The target is a polymerase nucleotidyl transferase domain-containing protein from Bacillales: MKITGAEKGGIDLRSQQDILNEMAKCLDLWKKKYGVKRIGLFGSYSRGEQRESSDIDVLVEFMDHAVTFDHYMELKLSLEDLFQKSVDLVIVDDIKPGLKPTILRSVKYAEGS

The starting design is an 85-residue minibinder: MSEEERREEERFARRLRRRLEVLPPEVRRSENYEIIIEELEGGGYDARILLRHFEEIAEGFPFRRGTAAIVRDILEFIEEEIRAQ

In silico complex, binder last:
């Protein structure tokens, strides 16, 4: 089995499936700590078009009444720590209506959502 | 003012700044936002001034549901500081 050296530091260009797998490993914890209901990948990483400069676009749905600054920020920082990249964390309720059908049809959710 | 009180004020100001940073860019460019930041920079703040101007932010922008929840959370954070003074 072969693992690329990109995992150990420096600039790292992860695949869609790698990101989804890592989120899935953490999802039970995020559900318990932050009230996460579902979490998924959209944008360039979900389309395989990401570049080294690309932020990771993450879509999150929280349980009712779980949206707080602390939950949002701790999740965002956890994601950025996990991937060592900037994360654009979007709450599903904040998607502009014109974009919502497109994003929801294309989003790839982590297993366990 | 005691050293402990100064540390507590610095901690509150830092925590409020972190909360303010997640707000949309149009809010962060607003006059009310600038007044809040200037109040926090003074080495001491009047939490009632912070609340007044943040209430203007909360009422002055059409926040979507997720961001609106965060805005309400920030309002409560400031209100708790007023109750502690």
């Amino acid at each position: 089995m072969k693992i690329t050296g990109a995992e150990k530091g420096g600039i790292d260009l992860r695949s869609q499936q790698d990101i989804l797998n890592e989120m899935a490993k953490c999802l039970d914890l995020w559900k318990k700590k932050y009230g996460v209901k579902r979490i998924g990948l959209f944008g360039s990483y979900s389309r395989g078009e990401q570049r080294e400069s690309s932020d990771i676009d993450v879509l999150v749905e929280f349980m009712d009444h779980a949206v707080t600054f602390d939950h949002y920020m701790e999740l965002k920082l956890s994601l950025e720590d996990l991937f060592q990249k900037s994360v654009d964390l979007v709450i599903v309720d904040d998607i502009k209506p014109g974009l919502k059908p497109t994003i929801l049809r294309s989003v790839k959710y982590a297993e366990g959502s | 003012m005691s050293e402990e009180e100064r540390r507590e004020e610095e901690r509150f100001a830092r925590r409020l700044r972190r909360r303010l940073e997640v707000l949309p860019p149009e809010v962060r460019r607003s006059e009310n936002y600038e007044i809040i930041i200037e109040e926090l920079e003074g080495g001491g703040y009047d939490a009632r001034i912070l609340l007044r101007h943040f209430e203007e932010i909360a009422e002055g922008f059409p926040f979507r549901r997720g961001t609106a929840a965060i805005v309400r959370d920030i309002l409560e954070f400031i209100e708790e500081e007023i109750r502690a003074q």

The site on the target has a largely hydrophobic part, including V67, F69, Y72 and M73, with T68 and the acidic D70 alongside, and a charged stretch from D93 to P97. The binder meets it with helix 1, helix 5 and the loop just before helix 5. All structures and binding effects here are predicted by computation, and none has been measured. Each variant mutates the best binder so far, called the parent.

The first variant changes R to F at position 18 and V to I at position 22, both in helix 1. R18 only grazes the target's F69, while V22 rests against it. Predicted affinity increases greatly, and this becomes the parent. F18 lies against the target's F69 and M73, I22 keeps its contact, and the binder's I70 now reaches F69 too. Added hydrophobic surface probably suits this patch, though the two mutations share the credit.

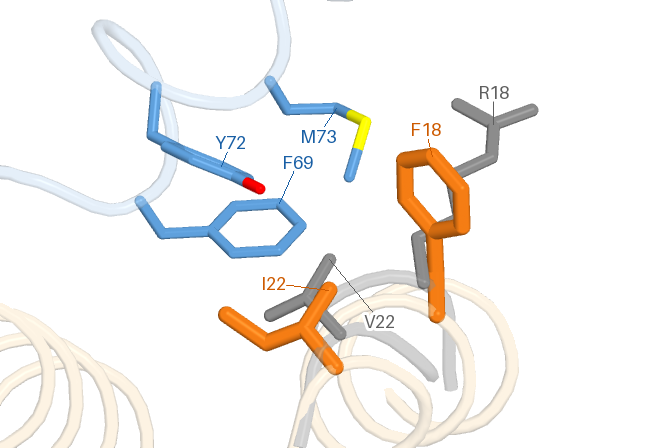
R to F at 18 and V to I at 22 near target F69, Y72 and M73, with old side chains gray, new ones orange and target residues blue. In every panel, a dashed line is a polar contact in that particular model; the discussion ignores those that don't recur across predictions.

Next comes L to M at position 16, a helix 1 residue with no lasting target contact. The predicted effect is strongly negative, and the binder can no longer be placed reliably. Contacts do not explain this; L16 may support the binder's own fold.

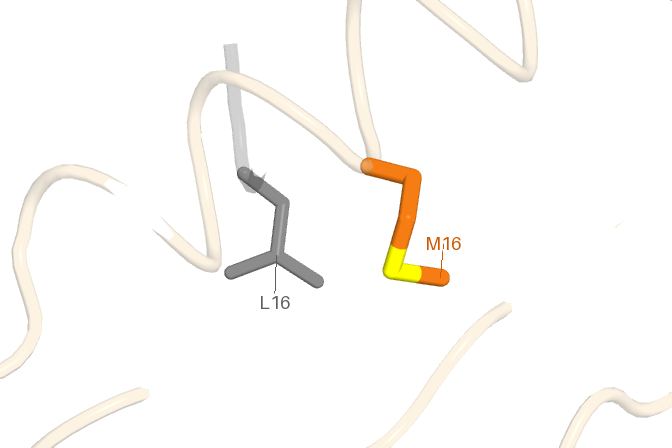
L to M at 16, overlaid on the parent's pose, with no target residue close enough to draw.

Another variant pairs R to M at position 19 with A to Y at position 69. R19 touches the target's F69 and forms a salt bridge with its D70, while A69, in helix 5, sits against the target's V67. The pair is predicted to diminish binding. M19 and Y69 keep the packing contacts, but the binder's R15 takes over the bridge to D70, and its I70 loses V67. Either the missing charge or the bulky tyrosine could be responsible.

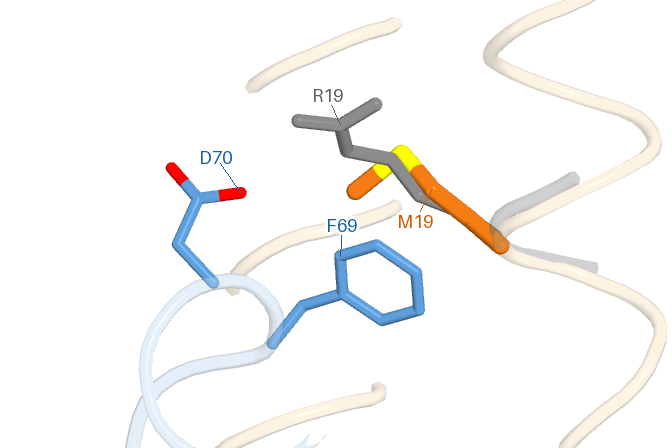
R to M at 19, with target F69 and D70.

R to Q at position 64 is then combined with D to N at position 73. The loop residue R64 lies along the target's D94 and K96. D73, in helix 5, touches the target's T68 and hydrogen-bonds to the backbone of F69. This variant is predicted to bind much more weakly, with no dependable pose. Both mutations remove a charge, and asparagine may accept the backbone hydrogen bond less well than aspartate.

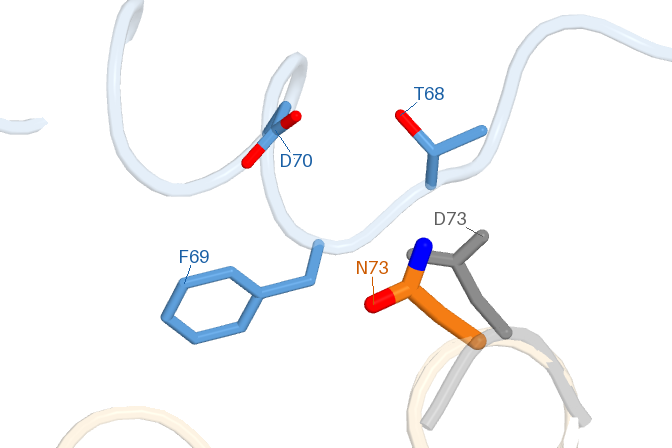
D to N at 73, overlaid on the parent's pose, with target T68, F69 and D70.

The same two residues change again, with R to E at position 64 and D to N at position 73. These mutations are predicted to destabilize the complex severely, leaving its arrangement uncertain. Glutamate could repel the target's D93 and D94, but the shared N73 might account for both results.

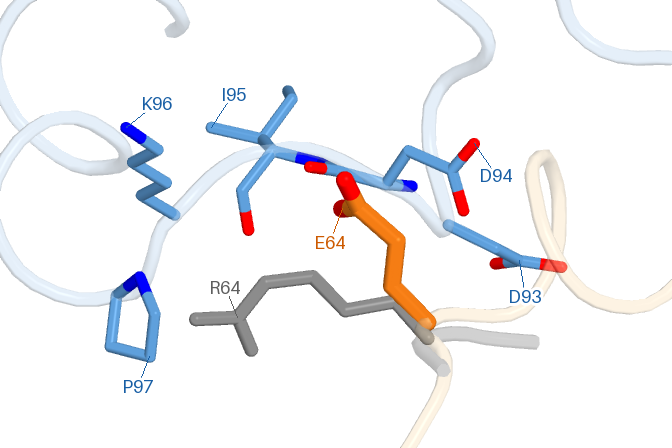
R to E at 64, overlaid on the parent's pose, with target D93 through P97.

F to W at position 18 enlarges the ring that contacts the target's F69 and M73. It is predicted to boost binding and is carried forward. W18 keeps both contacts and extends to the target's L77, so the larger ring probably covers more of the hydrophobic patch.

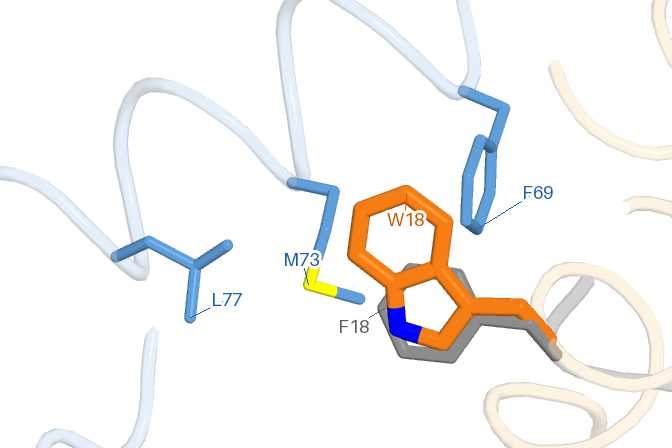
F to W at 18, with target F69, M73 and L77.

W to F at position 18 is now paired with T to M at position 67. W18 spans the target's F69, M73 and L77, and T67, in helix 5, hydrogen-bonds to its D94 through both backbone and side chain. Predicted affinity decreases sharply, and no clear binding mode emerges. The smaller ring gives back the previous gain, and methionine lacks threonine's hydroxyl, but its own effect is not isolated.

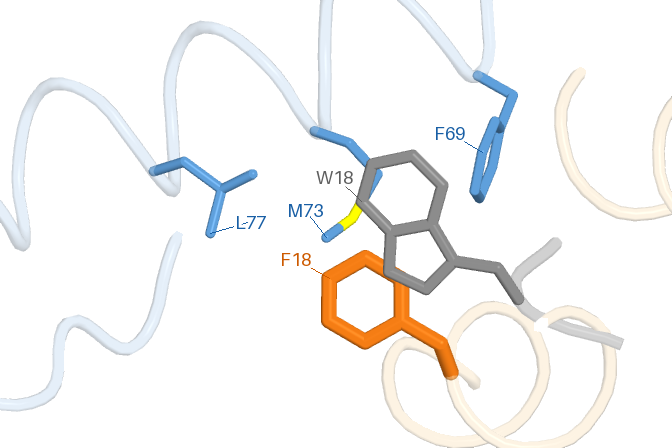
W to F at 18, with target F69, M73 and L77.

R to L at position 19 replaces the arginine that touches the target's F69 and pairs with D70. The predicted effect is large and negative, with the binder's position unresolved. Like methionine earlier, leucine cannot form the salt bridge, and its shorter, branched shape may fit less well too.

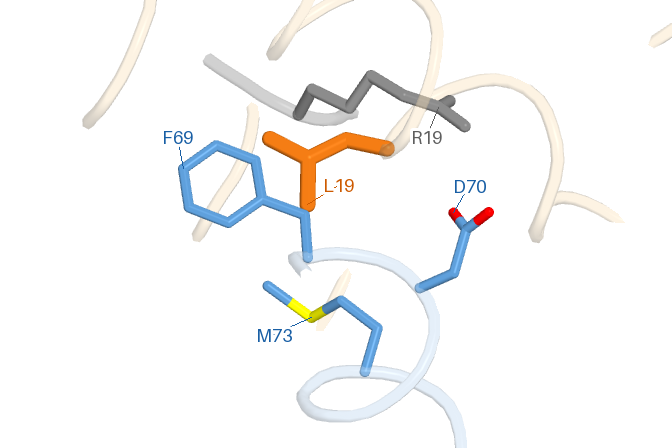
R to L at 19, with target F69, D70 and M73.

The next variant makes I to V mutations at positions 22 and 70. In the parent, I22 contacts the target's F69 and M73, and I70, in helix 5, nestles among its V67, F69 and Y72. The variant is predicted to bind far more weakly and has no trustworthy pose. Trimming a methyl group from each side chain plausibly loosens the packing around F69.

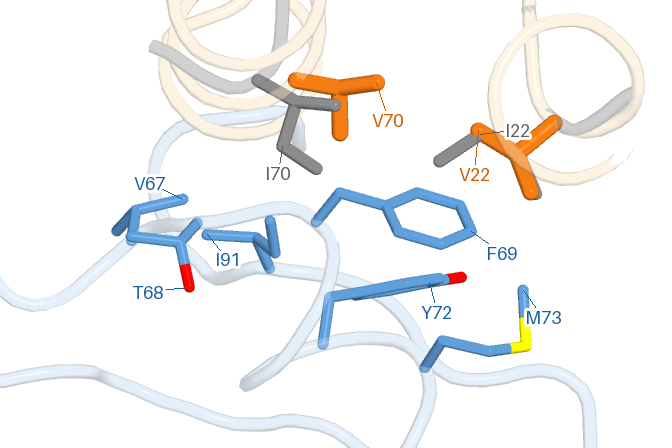
I to V at 22 and 70, overlaid on the parent's pose, with target V67, F69, Y72 and M73.

W to F at position 18 is also tried with I to L at position 70, altering two residues that meet the target's F69. Together they are predicted to diminish binding greatly. F18 loses the target's L77, while L70 keeps V67 and Y72 but trades F69 for T68. The drop exceeds the earlier difference between F18 and W18, suggesting that isoleucine's shape matters as well.

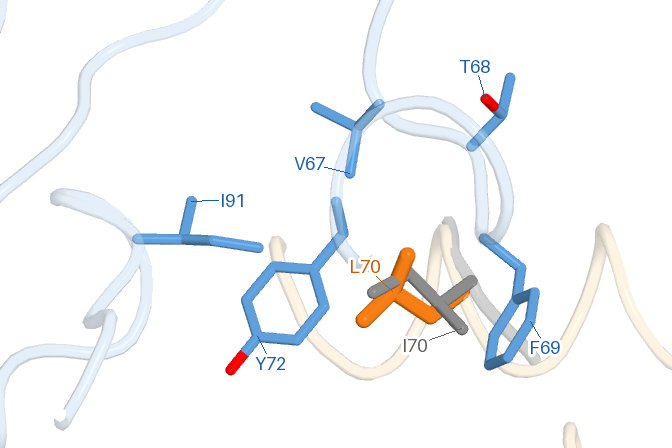
I to L at 70, with target V67, T68, F69, Y72 and I91.

At the start of helix 5, R to S at position 65 accompanies G to N at position 66. R65 forms a salt bridge with the target's D93, and the backbone of G66 hydrogen-bonds to D94. The pair is predicted to destabilize the complex greatly, and the pose becomes doubtful. Serine gives up the charge, while asparagine may crowd a close backbone approach.

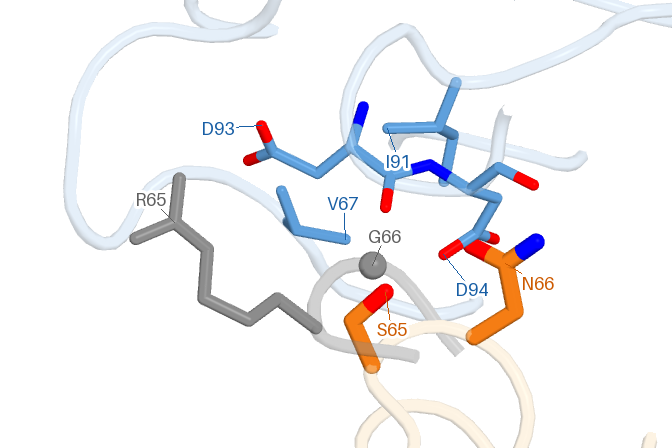
R to S at 65 and G to N at 66, overlaid on the parent's pose, with target V67, I91, D93 and D94.

R to K at position 65 and D to Q at position 73 alter the partners of the target's D93 and of its F69 backbone, respectively. Predicted affinity decreases steeply, without a convincing pose. Lysine retains the charge, so suspicion leans toward the longer, neutral glutamine, though arginine's geometry could also matter.

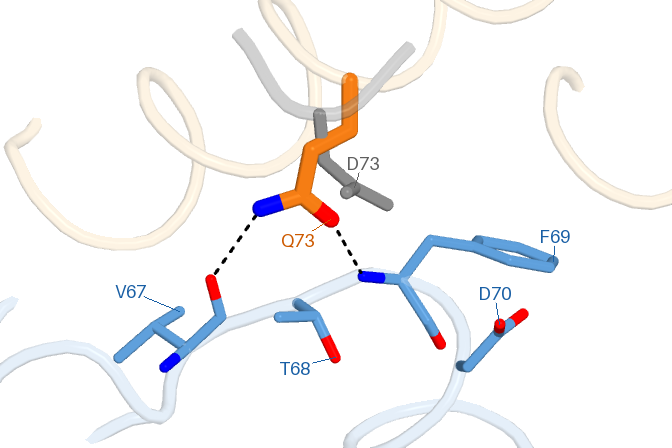
D to Q at 73, with target V67, T68, F69 and D70.

I to R at position 36 is then joined to R to S at position 65. I36, in helix 3, has no regular target contact, whereas R65 pairs with the target's D93. The predicted effect is very negative, and the binder's placement is unclear. Losing the salt bridge may contribute, as may a charge that disturbs the binder's own packing.

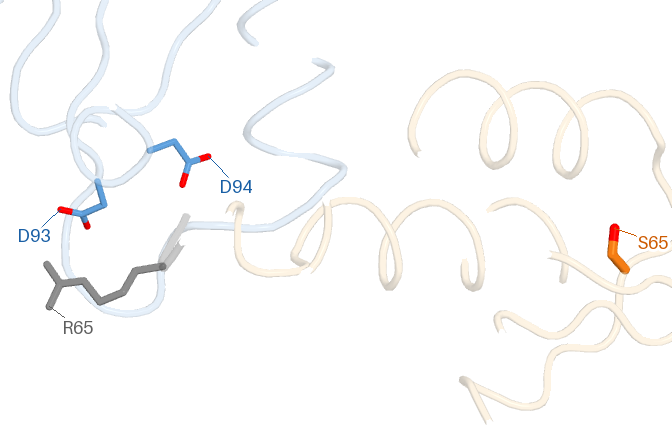
R to S at 65, overlaid on the parent's pose, with target D93 and D94.

I to V at position 22 is now tested alone, at the contact with the target's F69 and M73. It is predicted to diminish binding. V22 still touches F69 but no longer reaches M73, which likely explains the value of the extra methyl group. This loss is milder than when position 70 also became valine, implying that I70 contributes too.

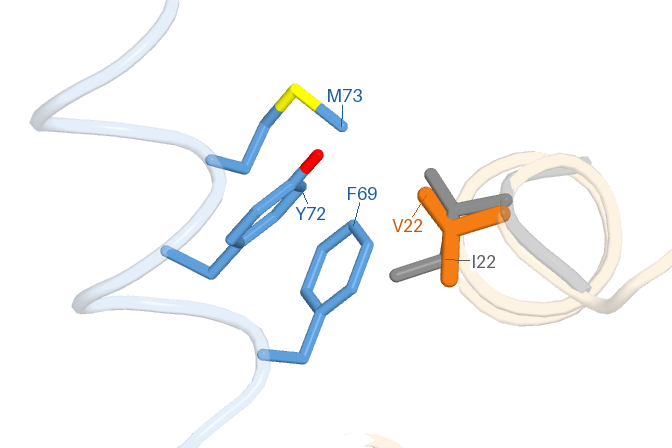
I to V at 22, with target F69, Y72 and M73.

H to A at position 53 comes with T to M at position 67. H53, in helix 4, makes no steady contact with the target, while T67 hydrogen-bonds to its D94. This variant is predicted to bind more tightly and becomes the parent. A53 stays off the interface, and M67 keeps only the backbone hydrogen bond. These contacts do not explain the gain, and neither mutation can be credited alone. Still, the hydroxyl appears dispensable here, with W18 and A53 present.

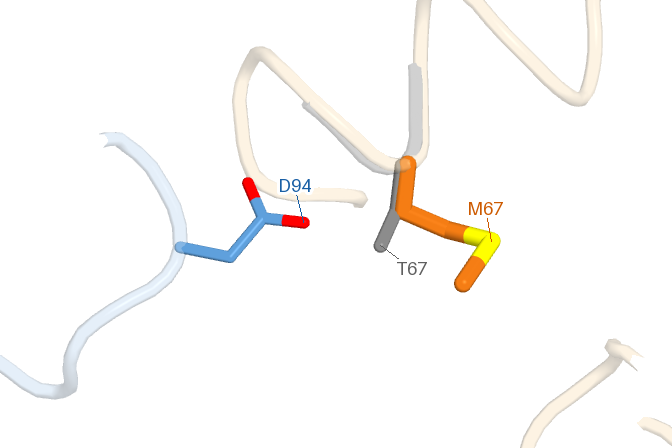
T to M at 67, with target D94.

From this parent, W to F at position 18 is combined with R to H at position 64. W18 covers the target's F69, M73 and L77, and R64 contacts its D94 and K96. Predicted affinity decreases substantially. F18 again misses L77, and H64 keeps D94 but loses K96, so both replacements probably lack the necessary reach.

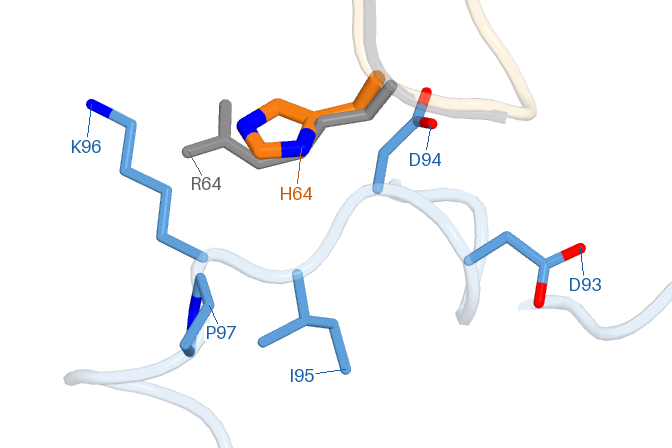
R to H at 64, with target D93 through P97.

R to Y at position 64 and G to H at position 66 change two residues that contact the target's D94. They are predicted to destabilize the complex heavily, and no reliable pose is found. Tyrosine removes a positive charge near the acidic residues, and histidine may not fit where glycine sat.

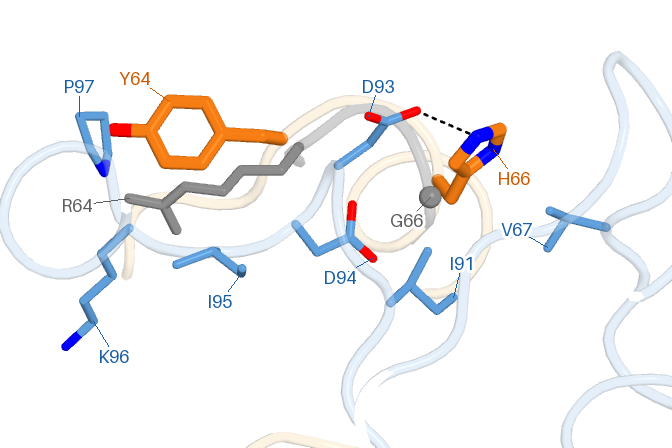
R to Y at 64 and G to H at 66, overlaid on the parent's pose, with target V67, I91 and D93 through P97.

The best design overall carries R to W at position 18, V to I at position 22, H to A at position 53 and T to M at position 67. Its interface is modelled with confidence, and it is predicted to bind far more tightly than the starting design: MSEEERREEERFARRLRWRLEILPPEVRRSENYEIIIEELEGGGYDARILLRAFEEIAEGFPFRRGMAAIVRDILEFIEEEIRAQ

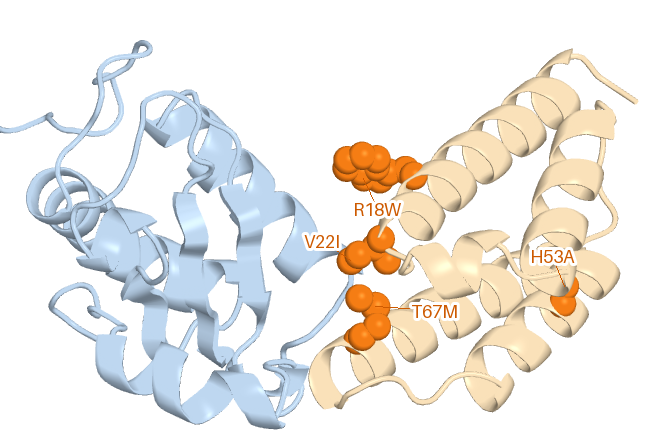
The final complex, with the target pale blue, the binder pale orange and side chains that differ from the start as orange spheres.

The predictions favor a binder that closely covers the target's F69 and its hydrophobic neighbors. That means tryptophan at binder position 18 to reach L77, isoleucine at 22 to reach M73, and isoleucine at 70 against V67, F69 and Y72. Around this patch, they favor arginine at 19 to pair with the target's D70 and aspartate at 73 to accept a hydrogen bond from its F69 backbone.

At the target's D93 and D94, the predictions favor arginines at binder positions 64 and 65, glycine at 66, and backbone hydrogen bonds from 66 and 67, where methionine can serve. The preferences at 64, 65, 66, 70 and 73 are less certain because they rest on paired mutations. The changes to avoid are shrinking the hydrophobic side chains, removing the interface charges and adding bulk at 66. Even a conservative swap outside the contacts, as at L16, can carry a large predicted cost.